# Replacements in an antibody Fv designed against a ketosteroid isomerase family protein

The target is a ketosteroid isomerase family protein from *Alkalicoccobacillus gibsonii*.

Target sequence: MSNSELGITFIYPNNCGNSPKTVKLKELYQSLIAGNLDLLIESVDDEVLWTLIGDSQIKGKQNLIDKVESYSLEQIDSLVIKSIITHGKLGSVSGKFTLKEDTRDVHFSTTFLFSSVSSKSKIIEIDTYIIRGSV

Starting Fv, numbered sequentially along each chain: VH: QVQLQQPGTELVNPGASLKMSCKTSGYTSNYRYIHWVKQTPGQGLEWIGAITLYNGKTSYSQKFKGKATLTTDTSSSTAYMQLSSLTSEDSAVYYCARSYGGPRMYWGQGTSVTVSS VL: QIVLTQSPSSLAVSVGEKVTLSCKSSQSKEDWLFGFPYLAWYQQKSGRSPKLLLHWATTRESGVPDRFTGSGSGTDFTLTISSVKAEDLAVYYCQQADYQSATFGGGTKLEIK

Folding the sequences together gives this model.
Amino acid sequence: MSNSELGITFIYPNNCGNSPKTVKLKELYQSLIAGNLDLLIESVDDEVLWTLIGDSQIKGKQNLIDKVESYSLEQIDSLVIKSIITHGKLGSVSGKFTLKEDTRDVHFSTTFLFSSVSSKSKIIEIDTYIIRGSV
Amino acid sequence: QVQLQQPGTELVNPGASLKMSCKTSGYTSNYRYIHWVKQTPGQGLEWIGAITLYNGKTSYSQKFKGKATLTTDTSSSTAYMQLSSLTSEDSAVYYCARSYGGPRMYWGQGTSVTVSS
Amino acid sequence: QIVLTQSPSSLAVSVGEKVTLSCKSSQSKEDWLFGFPYLAWYQQKSGRSPKLLLHWATTRESGVPDRFTGSGSGTDFTLTISSVKAEDLAVYYCQQADYQSATFGGGTKLEIK
């Protein structure tokens, strides 16, 4: 699948399942590495709370979008999804970014809280954990 | 390539206000900031402030609070800067610039403002 | 309040010479996710708007010749022109920014002998 005009490789496992929230989270990450913010803008609540654990807390949709836009996609070689797990209002995505000019991978785990179990619900909370380095 | 359209020159009287435009090409920039920068002849670049088209969120340099006011018109994809109480010290080229991810800015051609003495 | 100090303020060199321009920041700024510095370099020729050369301190903008290289981290950054050409006559600015604010250095004027 070639959603990225930036040449970022997307690697996704074949065993994550097909629940609506799982598909939504997969598509969200695909759109983000393509530099397309439309799905993110549609998916998050106006009062979303994004916690970068150990660093900062971002409140509100514009501030979240500002922060997402503050990272350079040009430095990324690949996004490797390890797992997506969803249950009820909760979702979890783990994986890593590999970088073009840095041998240290960026490993992440992100949890998402949706406003309801409905497929039309909005993301209201996001917690992101980041660890840099080889495993 | 020209992504931002600014008027070329403005001649204004001291004490007046001036509202200048920065028209963006393309619709997809509503969540990106339009920055405004002053350059006095022979001098460096001074950041004035920034605004988004999405909800009019602004940020200002402390030096320009009370001097500059940033607004938008989303229907025409245009950002505006109004300078108040003009003096000869406000004579400069004023650029708008569109930010992309992090530190990157892509600049308009600038508006040359001359405040007559 | 971030202050960027550029040095030298001006210099004149011959075509083919190597030039190193300094930018020092009063405070480091880096993205949280990847750790890349919020630093860019611009070239401004007389009568023209600034043109982006480098962003994230070291990444060349598309179409910028490879004789322009950026280096540095934290608060100390450099722009190097490995072999100056006549067309490089310009003022060079560094910028530190995040998504909603910016600070510029005072500039370095490069003249060609």

All structures and binding outcomes here are computational predictions, and none has been measured.

## Round 1

With heavy p.Tyr31Phe, p.Arg32Val and p.Gly101Ser and light p.Tyr99Ile, the variant ranks far lower than the starting design, which remains the reference. No reliable binding position emerges for it.

In the reference, heavy Tyr31 in CDR-H1 rests against target Ile41, Gln62 and Ile65, and heavy Arg32 forms a salt bridge with target Glu69. Heavy Gly101 grazes that glutamate, while light Tyr99 lies against target Asp66 and Ser70. Valine cannot supply the charge pair, a plausible cost, but no replacement is tested alone.

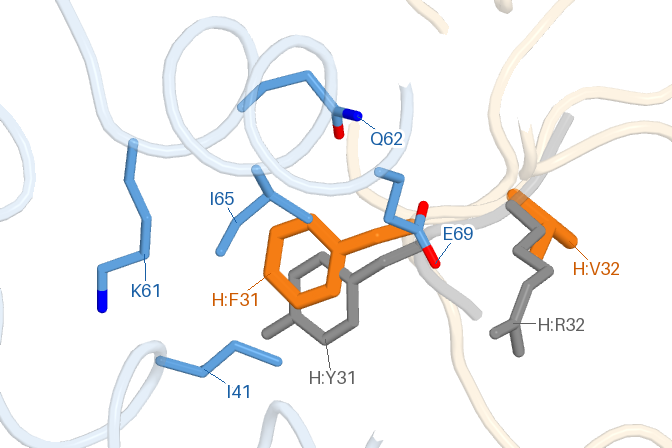
Heavy p.Tyr31Phe and p.Arg32Val near target Ile41, Gln62, Ile65 and Glu69, with old side chains gray, new ones orange and target residues blue. Dashes in these pictures mark polar contacts in a single prediction; the text counts only contacts that most of the models share.

## Round 2

Predicted affinity decreases with heavy p.Tyr54Ser and light p.Tyr99Gly, and the pair is dropped.

In CDR-H2, heavy Ser54 hydrogen-bonds to target Gln62, where the tyrosine had packed. In CDR-L3, light Gly99 has no side chain to cover target Asp66 and Ser70, and heavy Lys57 also loses its hydrogen bond to target Asn63. Uncovering this stretch of target helix may outweigh the new bond.

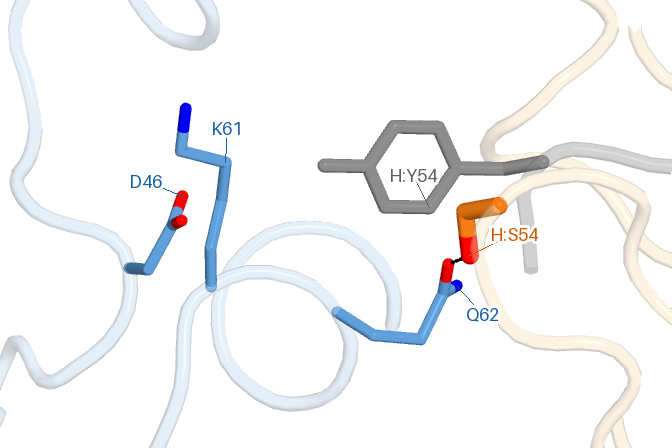
Heavy p.Tyr54Ser with target Asp46, Lys61 and Gln62.

## Round 3

Heavy p.Gly101Phe with light p.Asp31Glu is expected to give a stronger binder, and this variant becomes the reference.

Where glycine only skimmed target Glu69, heavy Phe101 in CDR-H3 reaches target Gly35, Leu37, Glu69 and Leu73. The leucines offer nonpolar surface well suited to an aromatic ring. Light Glu31 in CDR-L1 keeps the aspartate's contact with target Tyr71, although light Phe34 loses its own. The phenylalanine is the likelier source of the gain, but it is not isolated.

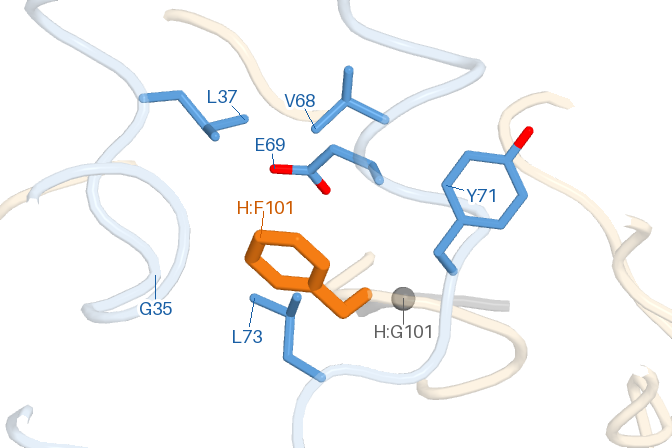
Heavy p.Gly101Phe among target Gly35, Leu37, Glu69 and Leu73.

## Round 4

Together, heavy p.Tyr27His, p.Arg32Asn, p.Tyr54Trp and p.Gly102Leu are predicted to be very harmful, and none is kept. The variant cannot be placed on the target with confidence.

In the reference, heavy Tyr27 hydrogen-bonds to target Asp38, and heavy Tyr54 sits at the edge of target Gln62. Target Glu69 is held by both the heavy Arg32 salt bridge and a main-chain hydrogen bond with heavy Gly102. Asparagine removes the charge, and leucine may disturb a close backbone approach. As in round 1, a large decline accompanies the loss of Arg32, which is suggestive without singling it out.

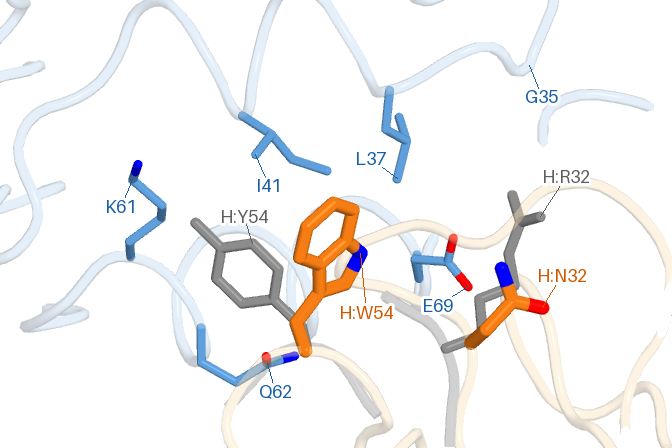
Heavy p.Tyr54Trp and p.Arg32Asn, laid onto the earlier design's pose, near target Gln62 and Glu69.

## Round 5

Predicted binding is improved by heavy p.Thr28Asp and p.Tyr33Trp with light p.Lys29Arg and p.Tyr99Val. All four pass into the new reference.

Heavy Trp33 preserves the tyrosine's packing and hydrogen bond with target Asp66, offering a broader ring and an indole NH as donor. Light Val99 touches target Glu69 as well as Asp66, so a compact side chain can evidently cover this part of the helix. Heavy position 28 and light position 29 make no lasting target contact before or after, and heavy Lys57 loses its salt bridge to target Asp66. A better fit around the helix may explain the gain, though the credit cannot be divided.

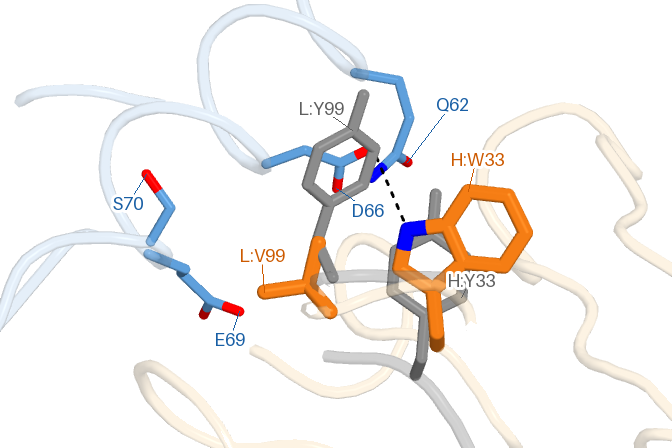
Heavy p.Tyr33Trp and light p.Tyr99Val beside target Asp66, Glu69 and Ser70.

## Round 6

On its own, heavy p.Tyr54Asn increases predicted affinity and is carried forward into the reference.

In the preceding reference, the tyrosine hydrogen-bonds to target Asp46 and leans on target Gln62. Asparagine gives up those contacts and hydrogen-bonds to Gln62 instead. Its short amide, able both to donate and to accept, appears to suit the glutamine better than a ring does. Serine also bonded to Gln62 in round 2, which hints that the decline there came from light Gly99.

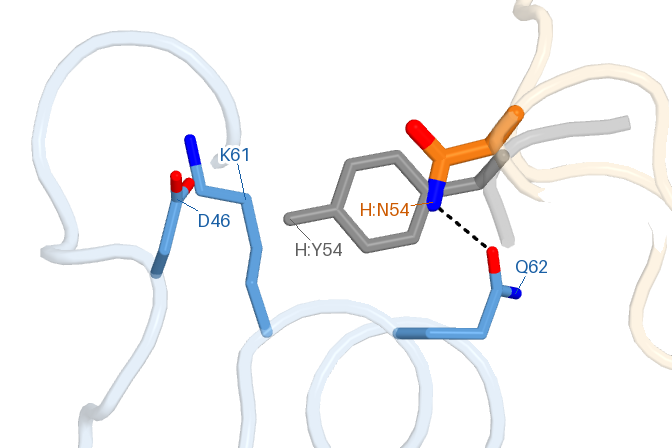
Heavy p.Tyr54Asn near target Asp46, Lys61 and Gln62.

## Round 7

The combination of heavy p.Lys57Gly, p.Ser99Ala and p.Tyr100His with light p.Pro37Asn ranks lower than the reference and is set aside.

Glycine removes the hydrogen bond from heavy Lys57 to target Asn63. Heavy Ala99 gains only a faint contact with target Glu69, heavy His100 brushes target Gly35 and Glu69 as the tyrosine did, and light position 37 stays off the target. Elsewhere, light Trp32 loses its contact with target Tyr71 and its bond to Asp55, while heavy Tyr27 and Arg32 gain contacts around target Gly35 to Leu37. The missing lysine may matter, as may altered CDR-L1 geometry without the rigid proline.

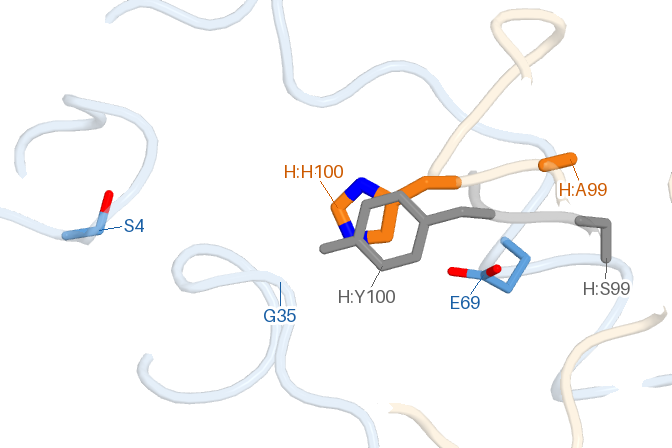
Heavy p.Tyr100His and p.Ser99Ala near target Gly35 and Glu69.

## Round 8

Heavy p.Ser99Asn and light p.Gln100Lys leave predicted binding essentially unchanged, so the reference stands.

Heavy Asn99 just reaches target Glu69, with which the serine had no stable contact. Light Lys100 skirts target Asn63 and Asp66, much as glutamine skirted Asp66, and forms no salt bridge. Both positions seem too peripheral for these side chains to add much.

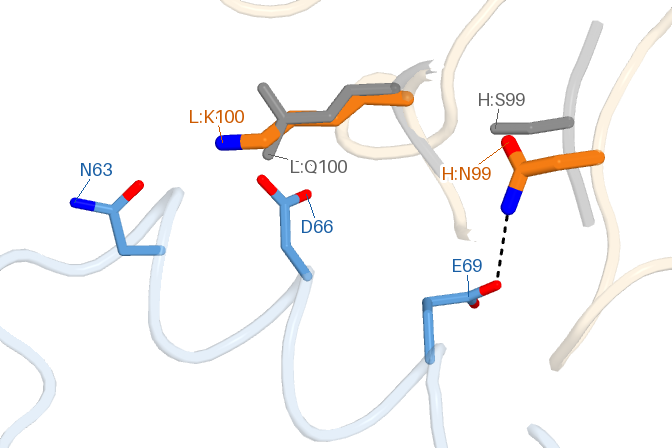
Light p.Gln100Lys and heavy p.Ser99Asn with target Asn63, Asp66 and Glu69.

## Round 9

A much weaker binder is expected from heavy p.Tyr31Gln, which is discarded.

Heavy Tyr31 spans target Ile41, Lys61, Gln62 and Ile65 and makes a backbone hydrogen bond with Gln62. Glutamine retains only the isoleucine contacts. A flexible, polar chain is probably a poor substitute for a flat ring on this partly nonpolar helical surface. A restored salt bridge between heavy Lys57 and target Asp66 does not make up the difference.

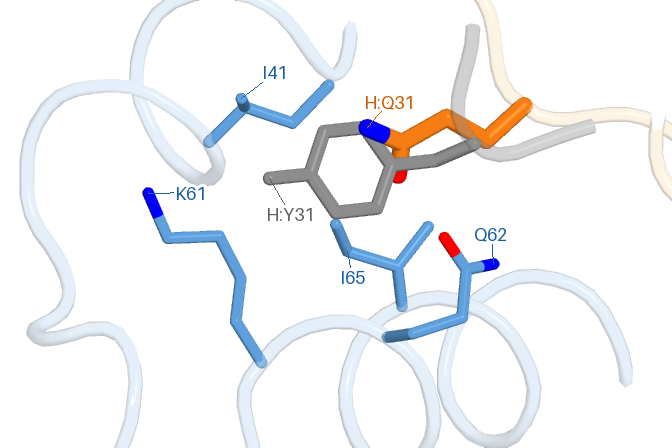
Heavy p.Tyr31Gln against target Ile41, Lys61, Gln62 and Ile65.

## Round 10

Heavy p.Arg104Phe is predicted to be harmless, but it brings no gain and is not adopted.

The salt bridge from this CDR-H3 arginine to target Glu74 disappears, and phenylalanine finds no lasting partner. Heavy Gly102 also loses its bond to target Glu69, while heavy Arg32 gains contacts with target Gly35 and Leu37. Those gains may compensate, or the charge pair with a target loop may simply be worth little in competition with water.

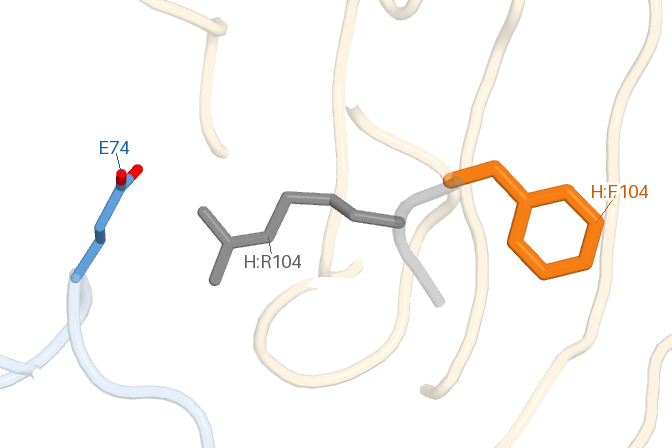
Heavy p.Arg104Phe and target Glu74.

## Round 11

Tested alone, light p.Gln100Lys ranks level with the reference, which is retained.

Lysine, like glutamine, makes only glancing contact with target Asp66. As round 8 suggested, placing a positive charge near an acidic residue seems to achieve little unless the two actually pair.

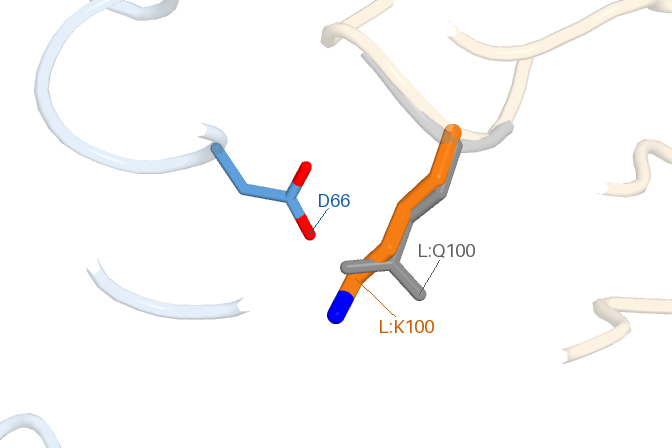
Light p.Gln100Lys near target Asp66.

## Round 12

Predicted affinity holds steady with heavy p.Thr52Val, and the reference keeps its threonine.

Valine has nearly the same branched shape and likewise sits against target Gln62, so the hydroxyl appears dispensable. The hydrogen bond to Gln62 shifts from heavy Asn54 to heavy Asn55, and heavy Tyr31 no longer packs against that glutamine, with no evident net cost.

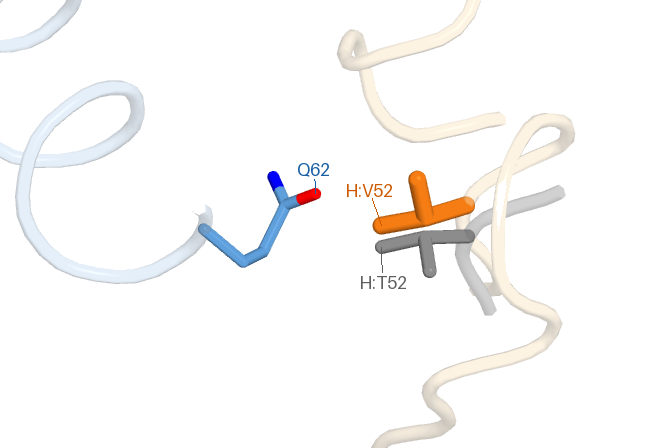
Heavy p.Thr52Val beside target Gln62.

## Round 13

Predicted binding is sharply reduced by heavy p.Tyr31Ile, and the replacement is rejected.

Isoleucine keeps none of the tyrosine's contacts with target Ile41, Lys61, Gln62 or Ile65. Heavy Thr52 also leaves target Gln62, and light Trp32 leaves target Tyr71. Together with round 9, this suggests that the site needs the reach and flat shape of the tyrosine, and that hydrophobicity alone is insufficient.

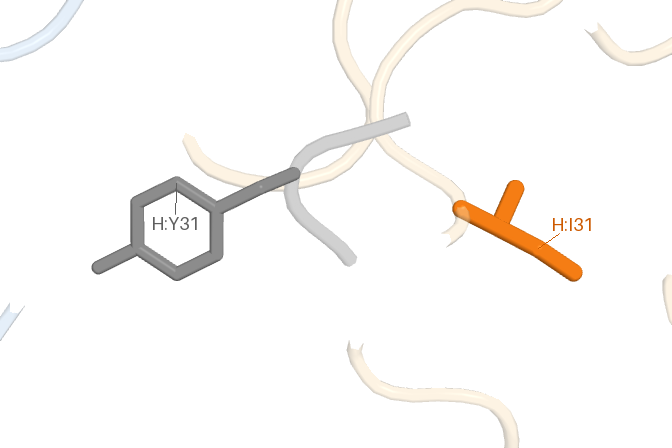
Heavy p.Tyr31Ile, with the old binder laid onto the new pose and no target residue close enough to draw.

## Round 14

With heavy p.Thr52Trp, the design ranks far lower, leaving the reference in place.

Tryptophan keeps the contact with target Gln62 and extends to target Ile65. However, heavy Tyr31 loses its packing against target Lys61 and Gln62 as well as its backbone hydrogen bond. Since valine was tolerated, the likely problem is bulk: the indole appears to crowd a more valuable neighbor away from the helix.

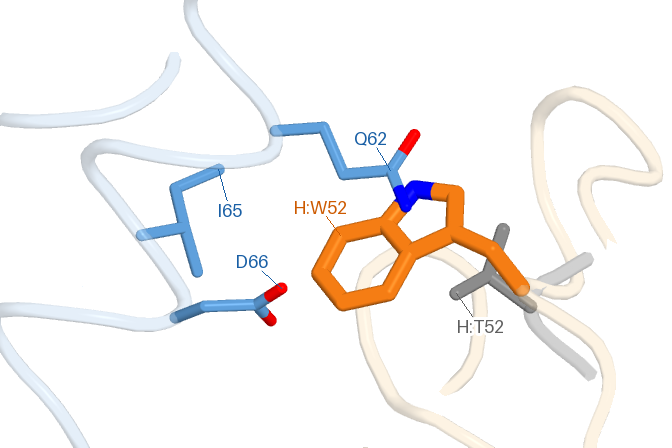
Heavy p.Thr52Trp with target Gln62, Ile65 and Asp66.

## Round 15

Light p.Gln100Ala makes no appreciable difference to predicted binding and is not carried forward.

Alanine gives up the marginal contact with target Asp66, while light Phe36 gains one with target Leu99. Glutamine, lysine and alanine all rank alike here, so this side chain probably contributes little.

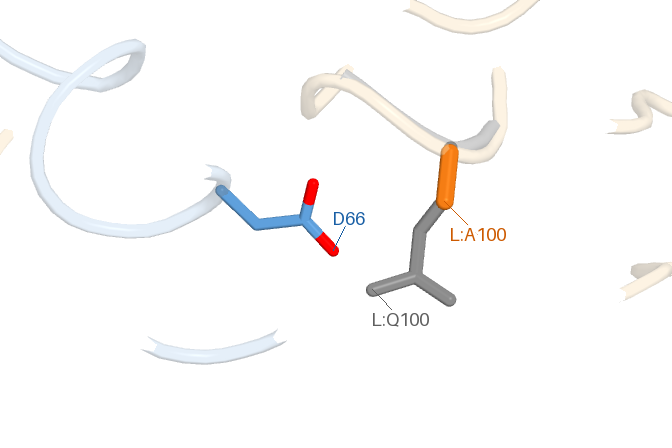
Light p.Gln100Ala and target Asp66.

## Final design and what the predictions favor

The best design is the reference from round 6, which ranks far higher than the start and has a confidently modelled interface. It carries heavy p.Thr28Asp, p.Tyr33Trp, p.Tyr54Asn and p.Gly101Phe, and light p.Lys29Arg, p.Asp31Glu and p.Tyr99Val.

Final sequences: VH: QVQLQQPGTELVNPGASLKMSCKTSGYDSNYRWIHWVKQTPGQGLEWIGAITLNNGKTSYSQKFKGKATLTTDTSSSTAYMQLSSLTSEDSAVYYCARSYFGPRMYWGQGTSVTVSS VL: QIVLTQSPSSLAVSVGEKVTLSCKSSQSREEWLFGFPYLAWYQQKSGRSPKLLLHWATTRESGVPDRFTGSGSGTDFTLTISSVKAEDLAVYYCQQADVQSATFGGGTKLEIK

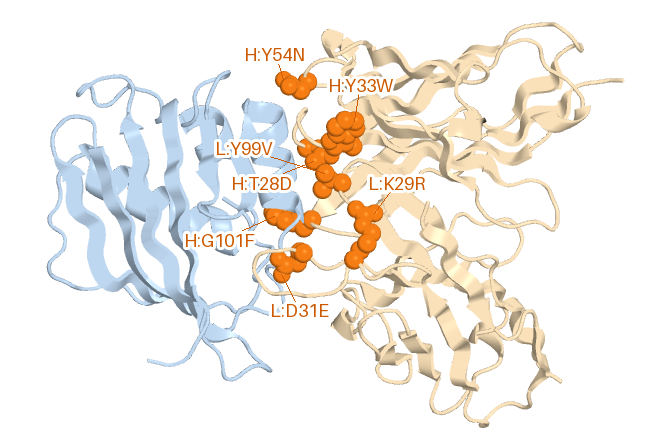
The whole final complex, with the target pale blue, the binder pale orange and side chains that differ from the start as orange spheres.

The predictions favor a close fit along the target helix from Lys61 to Ser70. The clearest requirement is tyrosine at heavy 31, supported by a small branched residue at heavy 52 and a short hydrogen-bonding amide at heavy 54. Evidence from combined replacements also favors heavy Arg32 and Gly102 at target Glu69, heavy Trp33 and light Val99 at target Asp66, heavy Lys57 at target Asn63, and heavy Phe101 against target Leu37 and Leu73.

In the model, light Trp32, Leu33 and Phe34 cover a largely nonpolar target surface that includes Leu52, Phe97, Leu99, Val106 and Ile130, and light Trp56 lies along target Ser70 to Ser72. These binder positions were never varied, so their importance is inferred from contacts alone.

Light 100 and heavy 104 tolerate the replacements tried. The predictions argue against glutamine or isoleucine at heavy 31, against bulk at heavy 52 and, less certainly, against removing the heavy Arg32 charge or reducing heavy 57 or light 99 to glycine.